Designing a minibinder against a Micromonospora sigma factor

The site on this Micromonospora sigma factor is a mostly helical surface where aromatic and aliphatic side chains lie among arginines. A binder has to cover the greasy groups without stranding the neighbouring charges, which are costly to take out of water unless they find partners. All structures here are models, and computation, not experiment, decides whether a mutation strengthens binding, weakens it or leaves it alone.

The target sequence, which may be a single domain of the protein, is: MDEDERARLAEFVGSRTPALMRVAYLLTGDRNAAEDLFQSALARTIPKWETIRHADPEGYLRVVMYREQISWWRRLHGGSATDAAPR

The starting minibinder is: MSRLERLLEKAEAVFRAMESSPDPEERELGRERREFFYVPLPRGFAIALRRFLEAPPEERERAWRAFKEDVELILDLHDEGLDMEAEELARR

Predicted complex (target, then binder):
């Protein structure tokens, strides 16, 4: 990721974190869990940033958080951990 | 028809299609997705309601508007999740 793309990612994160944290909180019900969910989703997004920034990066992050919470829910009920990112 | 009713109709159509697939793995995935869908939806509403009820009385009108926005956001999230499942199903 070149310096220009890094700057665009940083600007996106700075401006959209409040909205995305609201989504994470509504999914988890706990501020610390919401922060972990958002940070996990962001980490999965960074390798794909150059591709997704031209479409809908906020929408992509919502989907990632939703699917990550599905994985979390399954670990609590199914006894197996999954780290698979959404496609 | 209400937004929630349309979402529930859409969900049922998607899950029924998955559960009717000739692929047993897709049928099992459909059952898992159905179970997940019907658990987090009311939980999300309960989370939003708790936030509203915890607001101080002097902030009640603002908290009510925020609650309505949270409800719409919860519906958006599940609607987007269903679109994703429907799109994946159509590619098969």
């Amino acid at each position: 990721m070149d310096e220009d793309e890094r700057a665009r990612l940083a600007e996106f994160v700075g401006s959209r974190t409040p909205a995305l944290m609201r989504v994470a909180y509504l999914l988890t019900g706990d501020r610390n869990a919401a922060e972990d969910l958002f940070q996990s989703a962001l980490a999965r997004t960074i390798p794909k940033w150059e591709t997704i920034r031209h479409a809908d990066p906020e929408g992509y992050l919502r989907v990632v958080m939703y699917r990550e919470q599905i994985s979390w829910w399954r670990r609590l009920h199914g006894g197996s951990a999954t780290d698979a990112a959404p496609r | 028809m209400s937004r929630l009713e349309r979402l529930l109709e859409k969900a049922e159509a998607v899950f029924r299609a998955m559960e009717s697939s000739p692929d047993p793995e897709e049928r099992e995935l459909g059952r898992e997705r159905r179970e997940f869908f019907y658990v987090p939806l009311p939980r999300g509403f309960a989370i939003a309601l708790r936030r509203f009820l915890e607001a101080p009385p002097e902030e009640r009108e603002r908290a009510w508007r925020a609650f309505k926005e949270d409800v719409e956001l919860i519906l958006d999230l599940h609607d987007e999740g269903l679109d994703m499942e429907a799109e994946e199903l159509a590619r098969r």

This design has no reliably modelled position on the target. Each variant is compared with its parent, the best design up to that point, and mutations always refer to the binder.

G44W, in helix 2, is predicted to make the binder hold the target no differently. Tryptophan offers a large aromatic surface where glycine has no side chain, but the model places the binder uncertainly with either, so no contact can be assigned. The parent is retained.

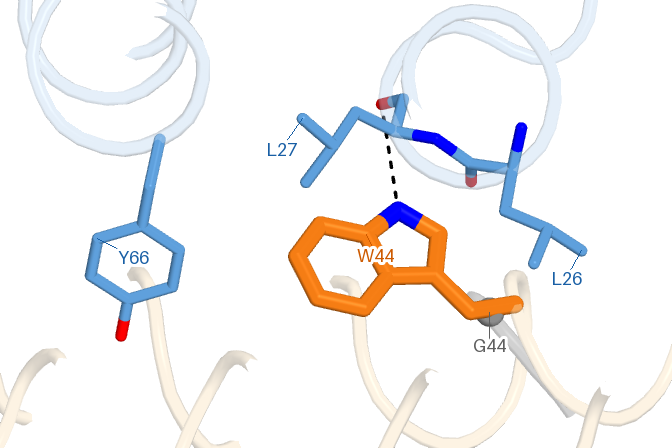
G44W near target L26, L27 and Y66, with the old side chain in gray, the new one in orange and target residues in blue. In every panel, a dashed line is a polar contact in that particular model; the discussion ignores those that don't recur across predictions.

The sequence containing D70E, in helix 3, is predicted to bind more loosely. The mutation keeps the negative charge and extends its reach by a methylene. Neither version docks convincingly, which leaves the loss unexplained, and D70 stays.

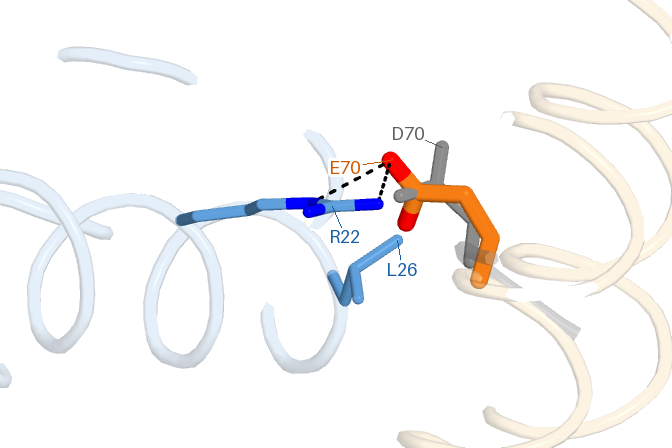
D70E with target R22 and L26.

M84E, also in helix 3, appears in the computation to impair binding. A flexible hydrophobic side chain gives way to a carboxylate, but with no dependable arrangement before or after, the cost cannot be traced to a contact. The mutation is dropped.

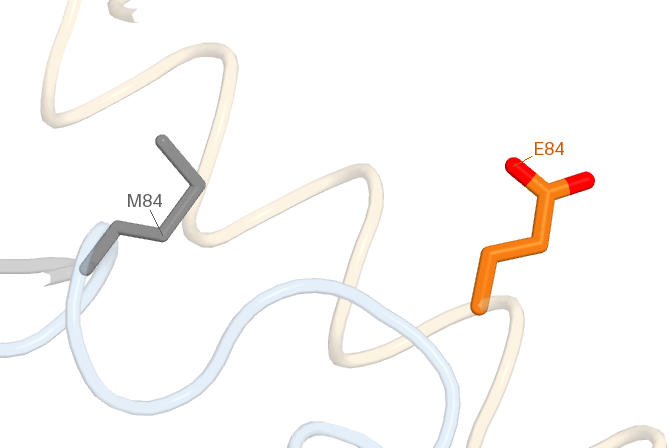
M84E, with the old binder laid onto the new pose and no target residue close enough to draw.

E32Y, in helix 2, is computed to be about equivalent to the parent. While the parent has no settled position, the variant rests its tyrosine against target H77 and G78. That packing brings no evident advantage, and E32 is kept.

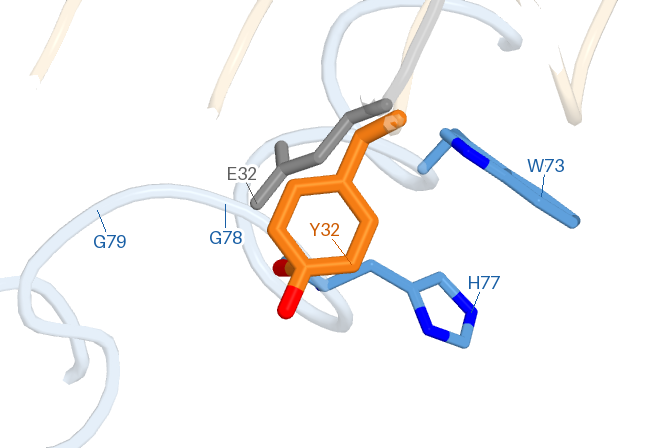
E32Y with target W73, H77, G78 and G79, the old binder laid onto the new pose.

R50M, in helix 2, makes the binder worse in the predictions. Methionine keeps much of arginine's length but gives up its charge and hydrogen-bond donors. Both complexes are too uncertain to show whether that is the cause. R50 remains.

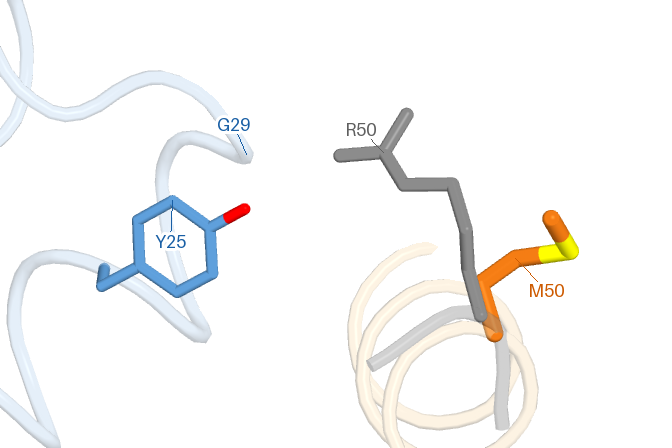
R50M with target Y25 and G29.

The sequence containing E88Q, in helix 3, is expected to bind about as tightly as the parent. The amide preserves the shape of glutamate while removing its charge. The binder still finds no definite seat, so this says little about the value of the charge, and the parent stands.

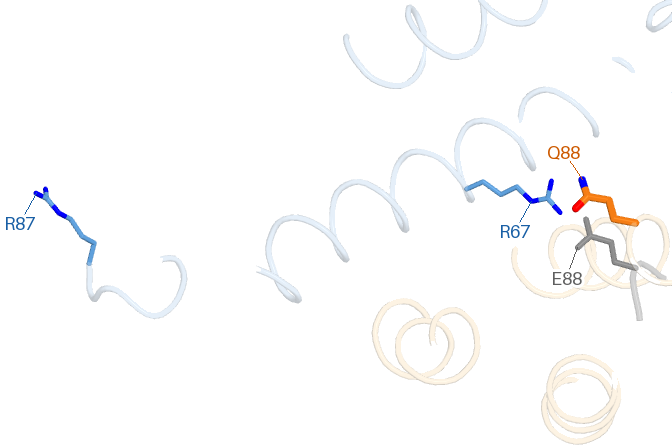
E88Q with target R67 and R87.

L89H, near the end of helix 3, appears to improve predicted binding. The leucine belongs to a binder with no reliable pose, and the more polar histidine makes no persistent contact with the target. Contacts therefore do not explain the gain, which may be indirect. This variant becomes the parent.

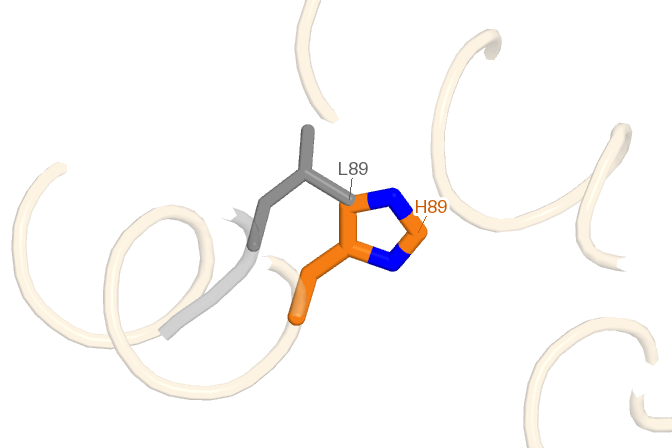
L89H, with no target residue close enough to draw.

P40F, in helix 2, is predicted to be far stronger than the parent. The proline has no lasting contact with the target, whereas the phenylalanine packs against target Q69 and W73. Its neighbours rearrange as well. Binder R33 gains target I70, binder E35 gains target W73, and binder F36 leaves target R74 and picks up Y66, while binder V39 and R43 let go of target W73.

The likely benefit is a broad ring laid against an exposed tryptophan, together with a better seating of the helix. Removing proline also restores a backbone hydrogen-bond donor, which may help the helix itself, and this variant cannot separate the effects. P40F is carried forward alongside L89H.

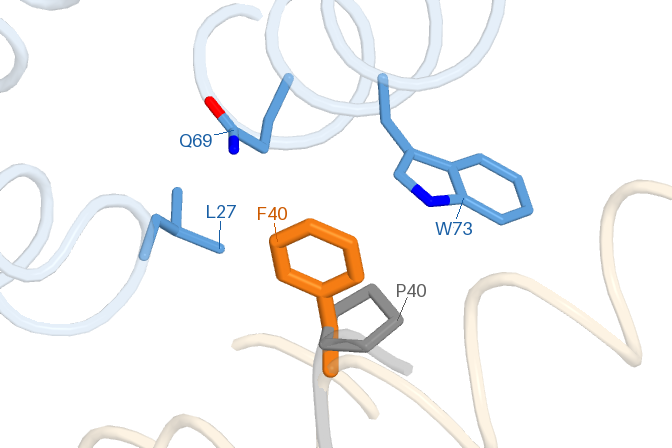
P40F with target L27, Q69 and W73.

R33K, in helix 2, is predicted to make the binder hold the target less well. The arginine packs on target I70, despite lying near the like charges of target R67 and R74. Lysine only grazes I70, and the salt bridge from binder E85 to target R67 disappears. Since both side chains are positive, arginine's advantage plausibly lies in the packing surface of its broad, flat end. R33 stays.

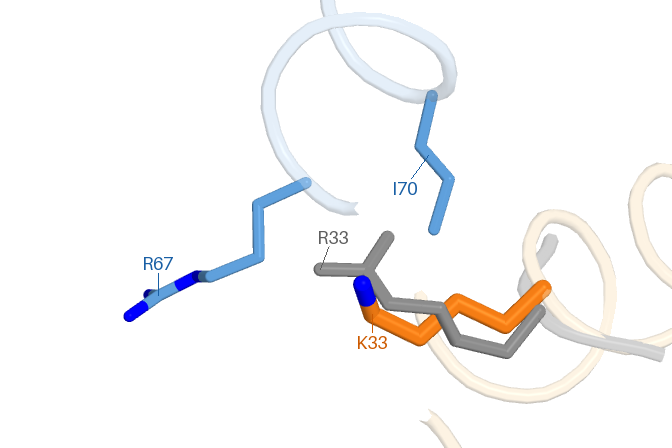
R33K with target R67 and I70.

The sequence containing M84E, now on the L89H/P40F parent, binds with roughly unchanged tightness in the model. Methionine packs on target V63 and R67, while glutamate keeps only V63 and forms no salt bridge with the arginine. The same mutation is unfavourable in the starting design, so its effect seems to depend on the background. It helps in neither, and M84 is kept.

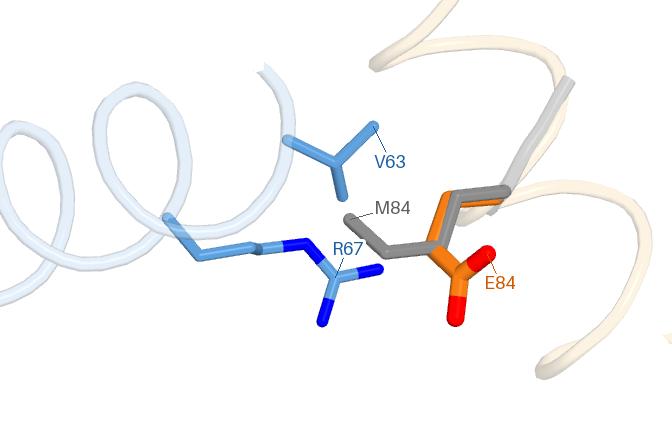
M84E with target V63 and R67.

A48V, in helix 2, appears to impair modelled binding. Alanine and valine both just brush target L26, so the extra bulk buys no packing. Elsewhere, binder I74 loses target L26, and the backbone hydrogen bond between binder A66 and target R22 goes. The branched valine may nudge helices 2 and 3 out of their fit, disturbing contacts some way from the mutation. A48 is retained.

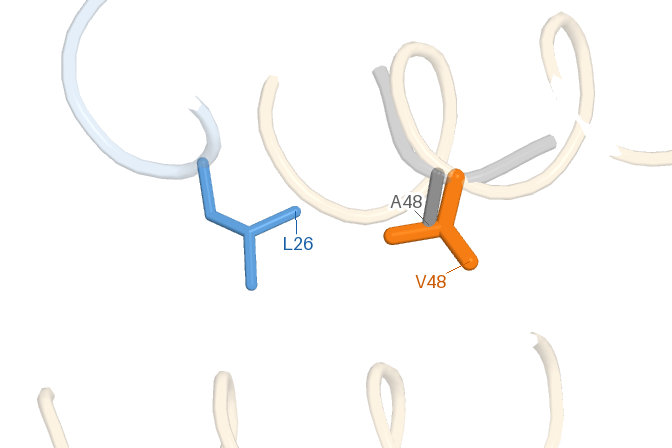
A48V with target L26.

H78F, in helix 3, is computed to be stronger than the parent. Histidine packs on target Y66 and hydrogen bonds to it. Phenylalanine gives up that bond, keeps the packing and also reaches target L27. Binder M84 gains contact with target Y66, while the salt bridge from binder E85 to target R67 is lost.

A nonpolar ring between a leucine and a tyrosine seems to be worth more here than the polar interactions surrendered. The result also suggests that the E85 bridge is dispensable, and so is a doubtful explanation for the cost of R33K. The parent is now L89H/P40F/H78F.

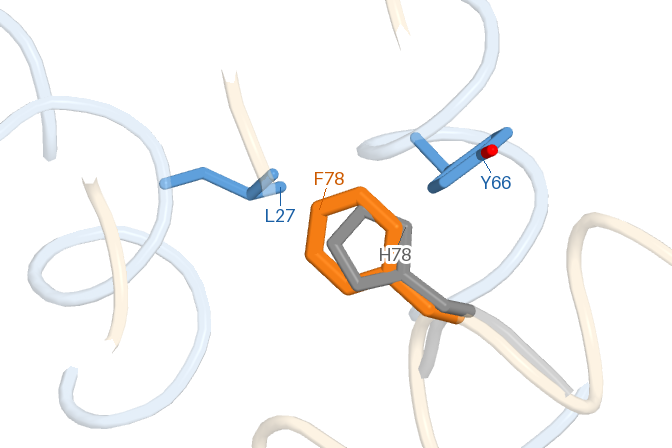
H78F with target L27 and Y66.

E35D, in helix 2, leaves the binder's predicted hold on the target about the same. Glutamate and the shorter aspartate both lie against target W73, so this contact apparently does not need the extra methylene. The parent is unchanged.

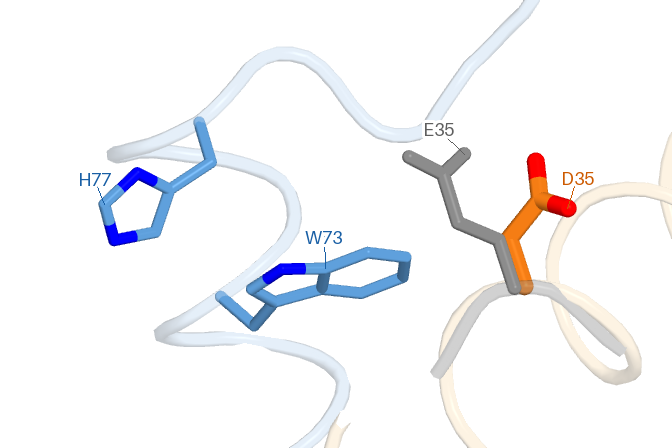
E35D with target W73 and H77.

The sequence containing D70V, in helix 3, is predicted to bind far more loosely. Aspartate forms a salt bridge with target R22 and packs on target L26, and valine keeps only the packing. Binder L73 gains target V23, but helix 2 suffers: binder I47 loses target G29, and binder R50 loses its hydrogen bonds to target Y25 and the backbone of G29.

The aspartate probably anchors this end of the interface. Glutamate also fares worse here, although in the poorly placed starting design, which suggests that length matters as well as charge. D70 stays.

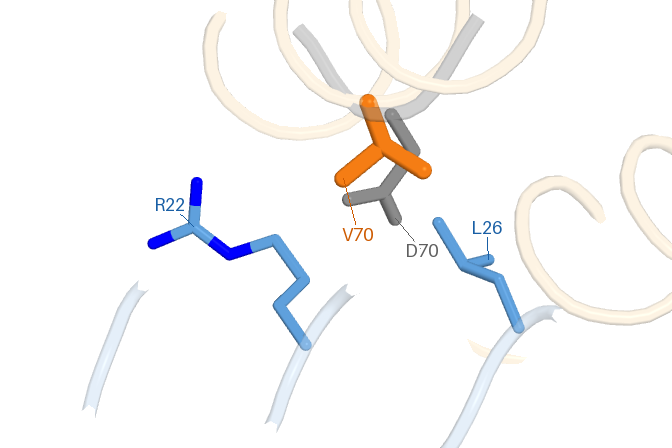
D70V with target R22 and L26.

F36L, in helix 2, appears to impair predicted binding severely. The phenylalanine is nested among target Y66, Q69, I70 and W73. Of these, leucine retains only I70, and it touches target R74 instead of the rest. Binder R33 moves away from target I70 and R74, and binder E35 loses target W73. Binder F40 picks up target I70 and the bridge from binder E85 to target R67 returns, but these evidently do not compensate. Hydrophobicity alone seems insufficient where a wide, flat ring can span the patch. F36 is kept.

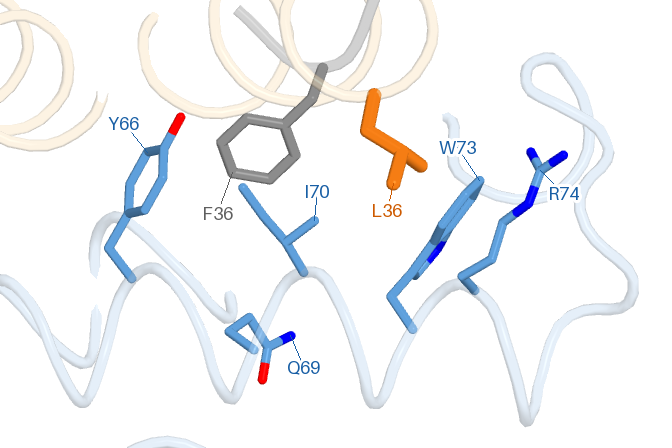
F36L with target Y66, Q69, I70, W73 and R74.

E35R, in helix 2, is computed to be about equivalent to the parent. Arginine packs on target W73, as glutamate does. With both acids and a base faring alike, this contact seems largely indifferent to charge. The mutation is not adopted.

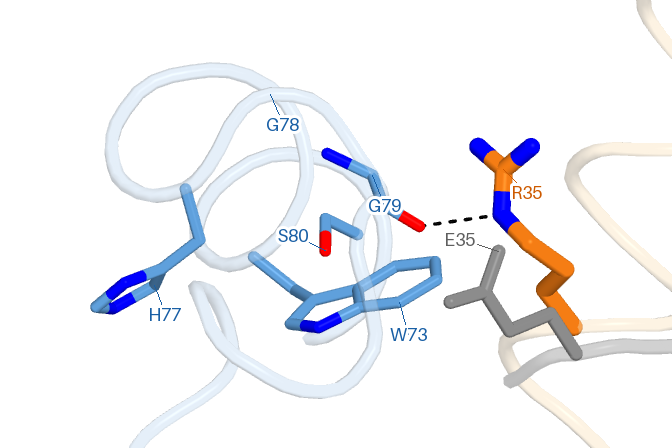
E35R with target W73, H77, G78, G79 and S80.

The best design overall is P40F/H78F/L89H, which is predicted to bind far better than the start and has a confidently modelled interface. Its sequence is: MSRLERLLEKAEAVFRAMESSPDPEERELGRERREFFYVFLPRGFAIALRRFLEAPPEERERAWRAFKEDVELILDLFDEGLDMEAEEHARR

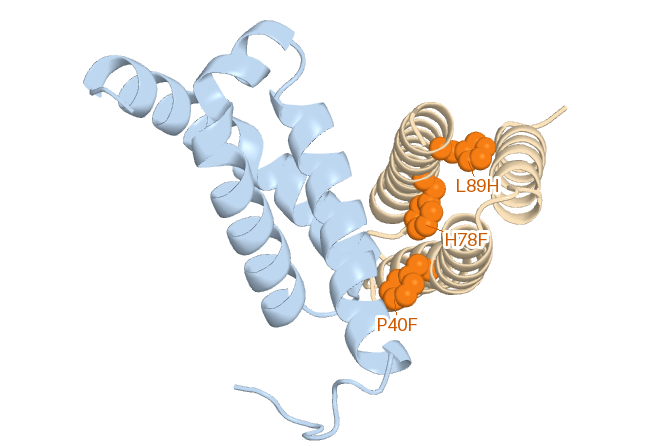
The final complex, with the target in pale blue, the binder in pale orange and side chains that differ from the start as orange spheres.

The predictions favor a binder that covers the target's hydrophobic surface with aromatic rings. Phenylalanines at binder positions 36 and 40 share the patch formed by target Y66, Q69, I70 and W73, and another at 78 spans target L27 and Y66. Binder I47, L73, I74 and L77 extend the nonpolar cover over target V23, Y25, L26 and L27, though none is tested by mutation. Arginine is preferred to lysine at binder position 33, against target I70, and histidine to leucine at 89, for reasons the contacts do not reveal.

Around this core, the models favor well-placed polar partners. The clearest is the short acid D70 of the binder against target R22, followed by binder R50, which hydrogen bonds to target Y25 and G29. Binder E32, E69, E80 and E88 pair with target R74, R22, R62 and R67 respectively, but their individual worth in this complex is not established. Binder position 35 tolerates either charge. The predictions argue against replacing the ring at binder position 36 with leucine, neutralising or lengthening the acid at 70, putting methionine at 50, or adding branched bulk at 48.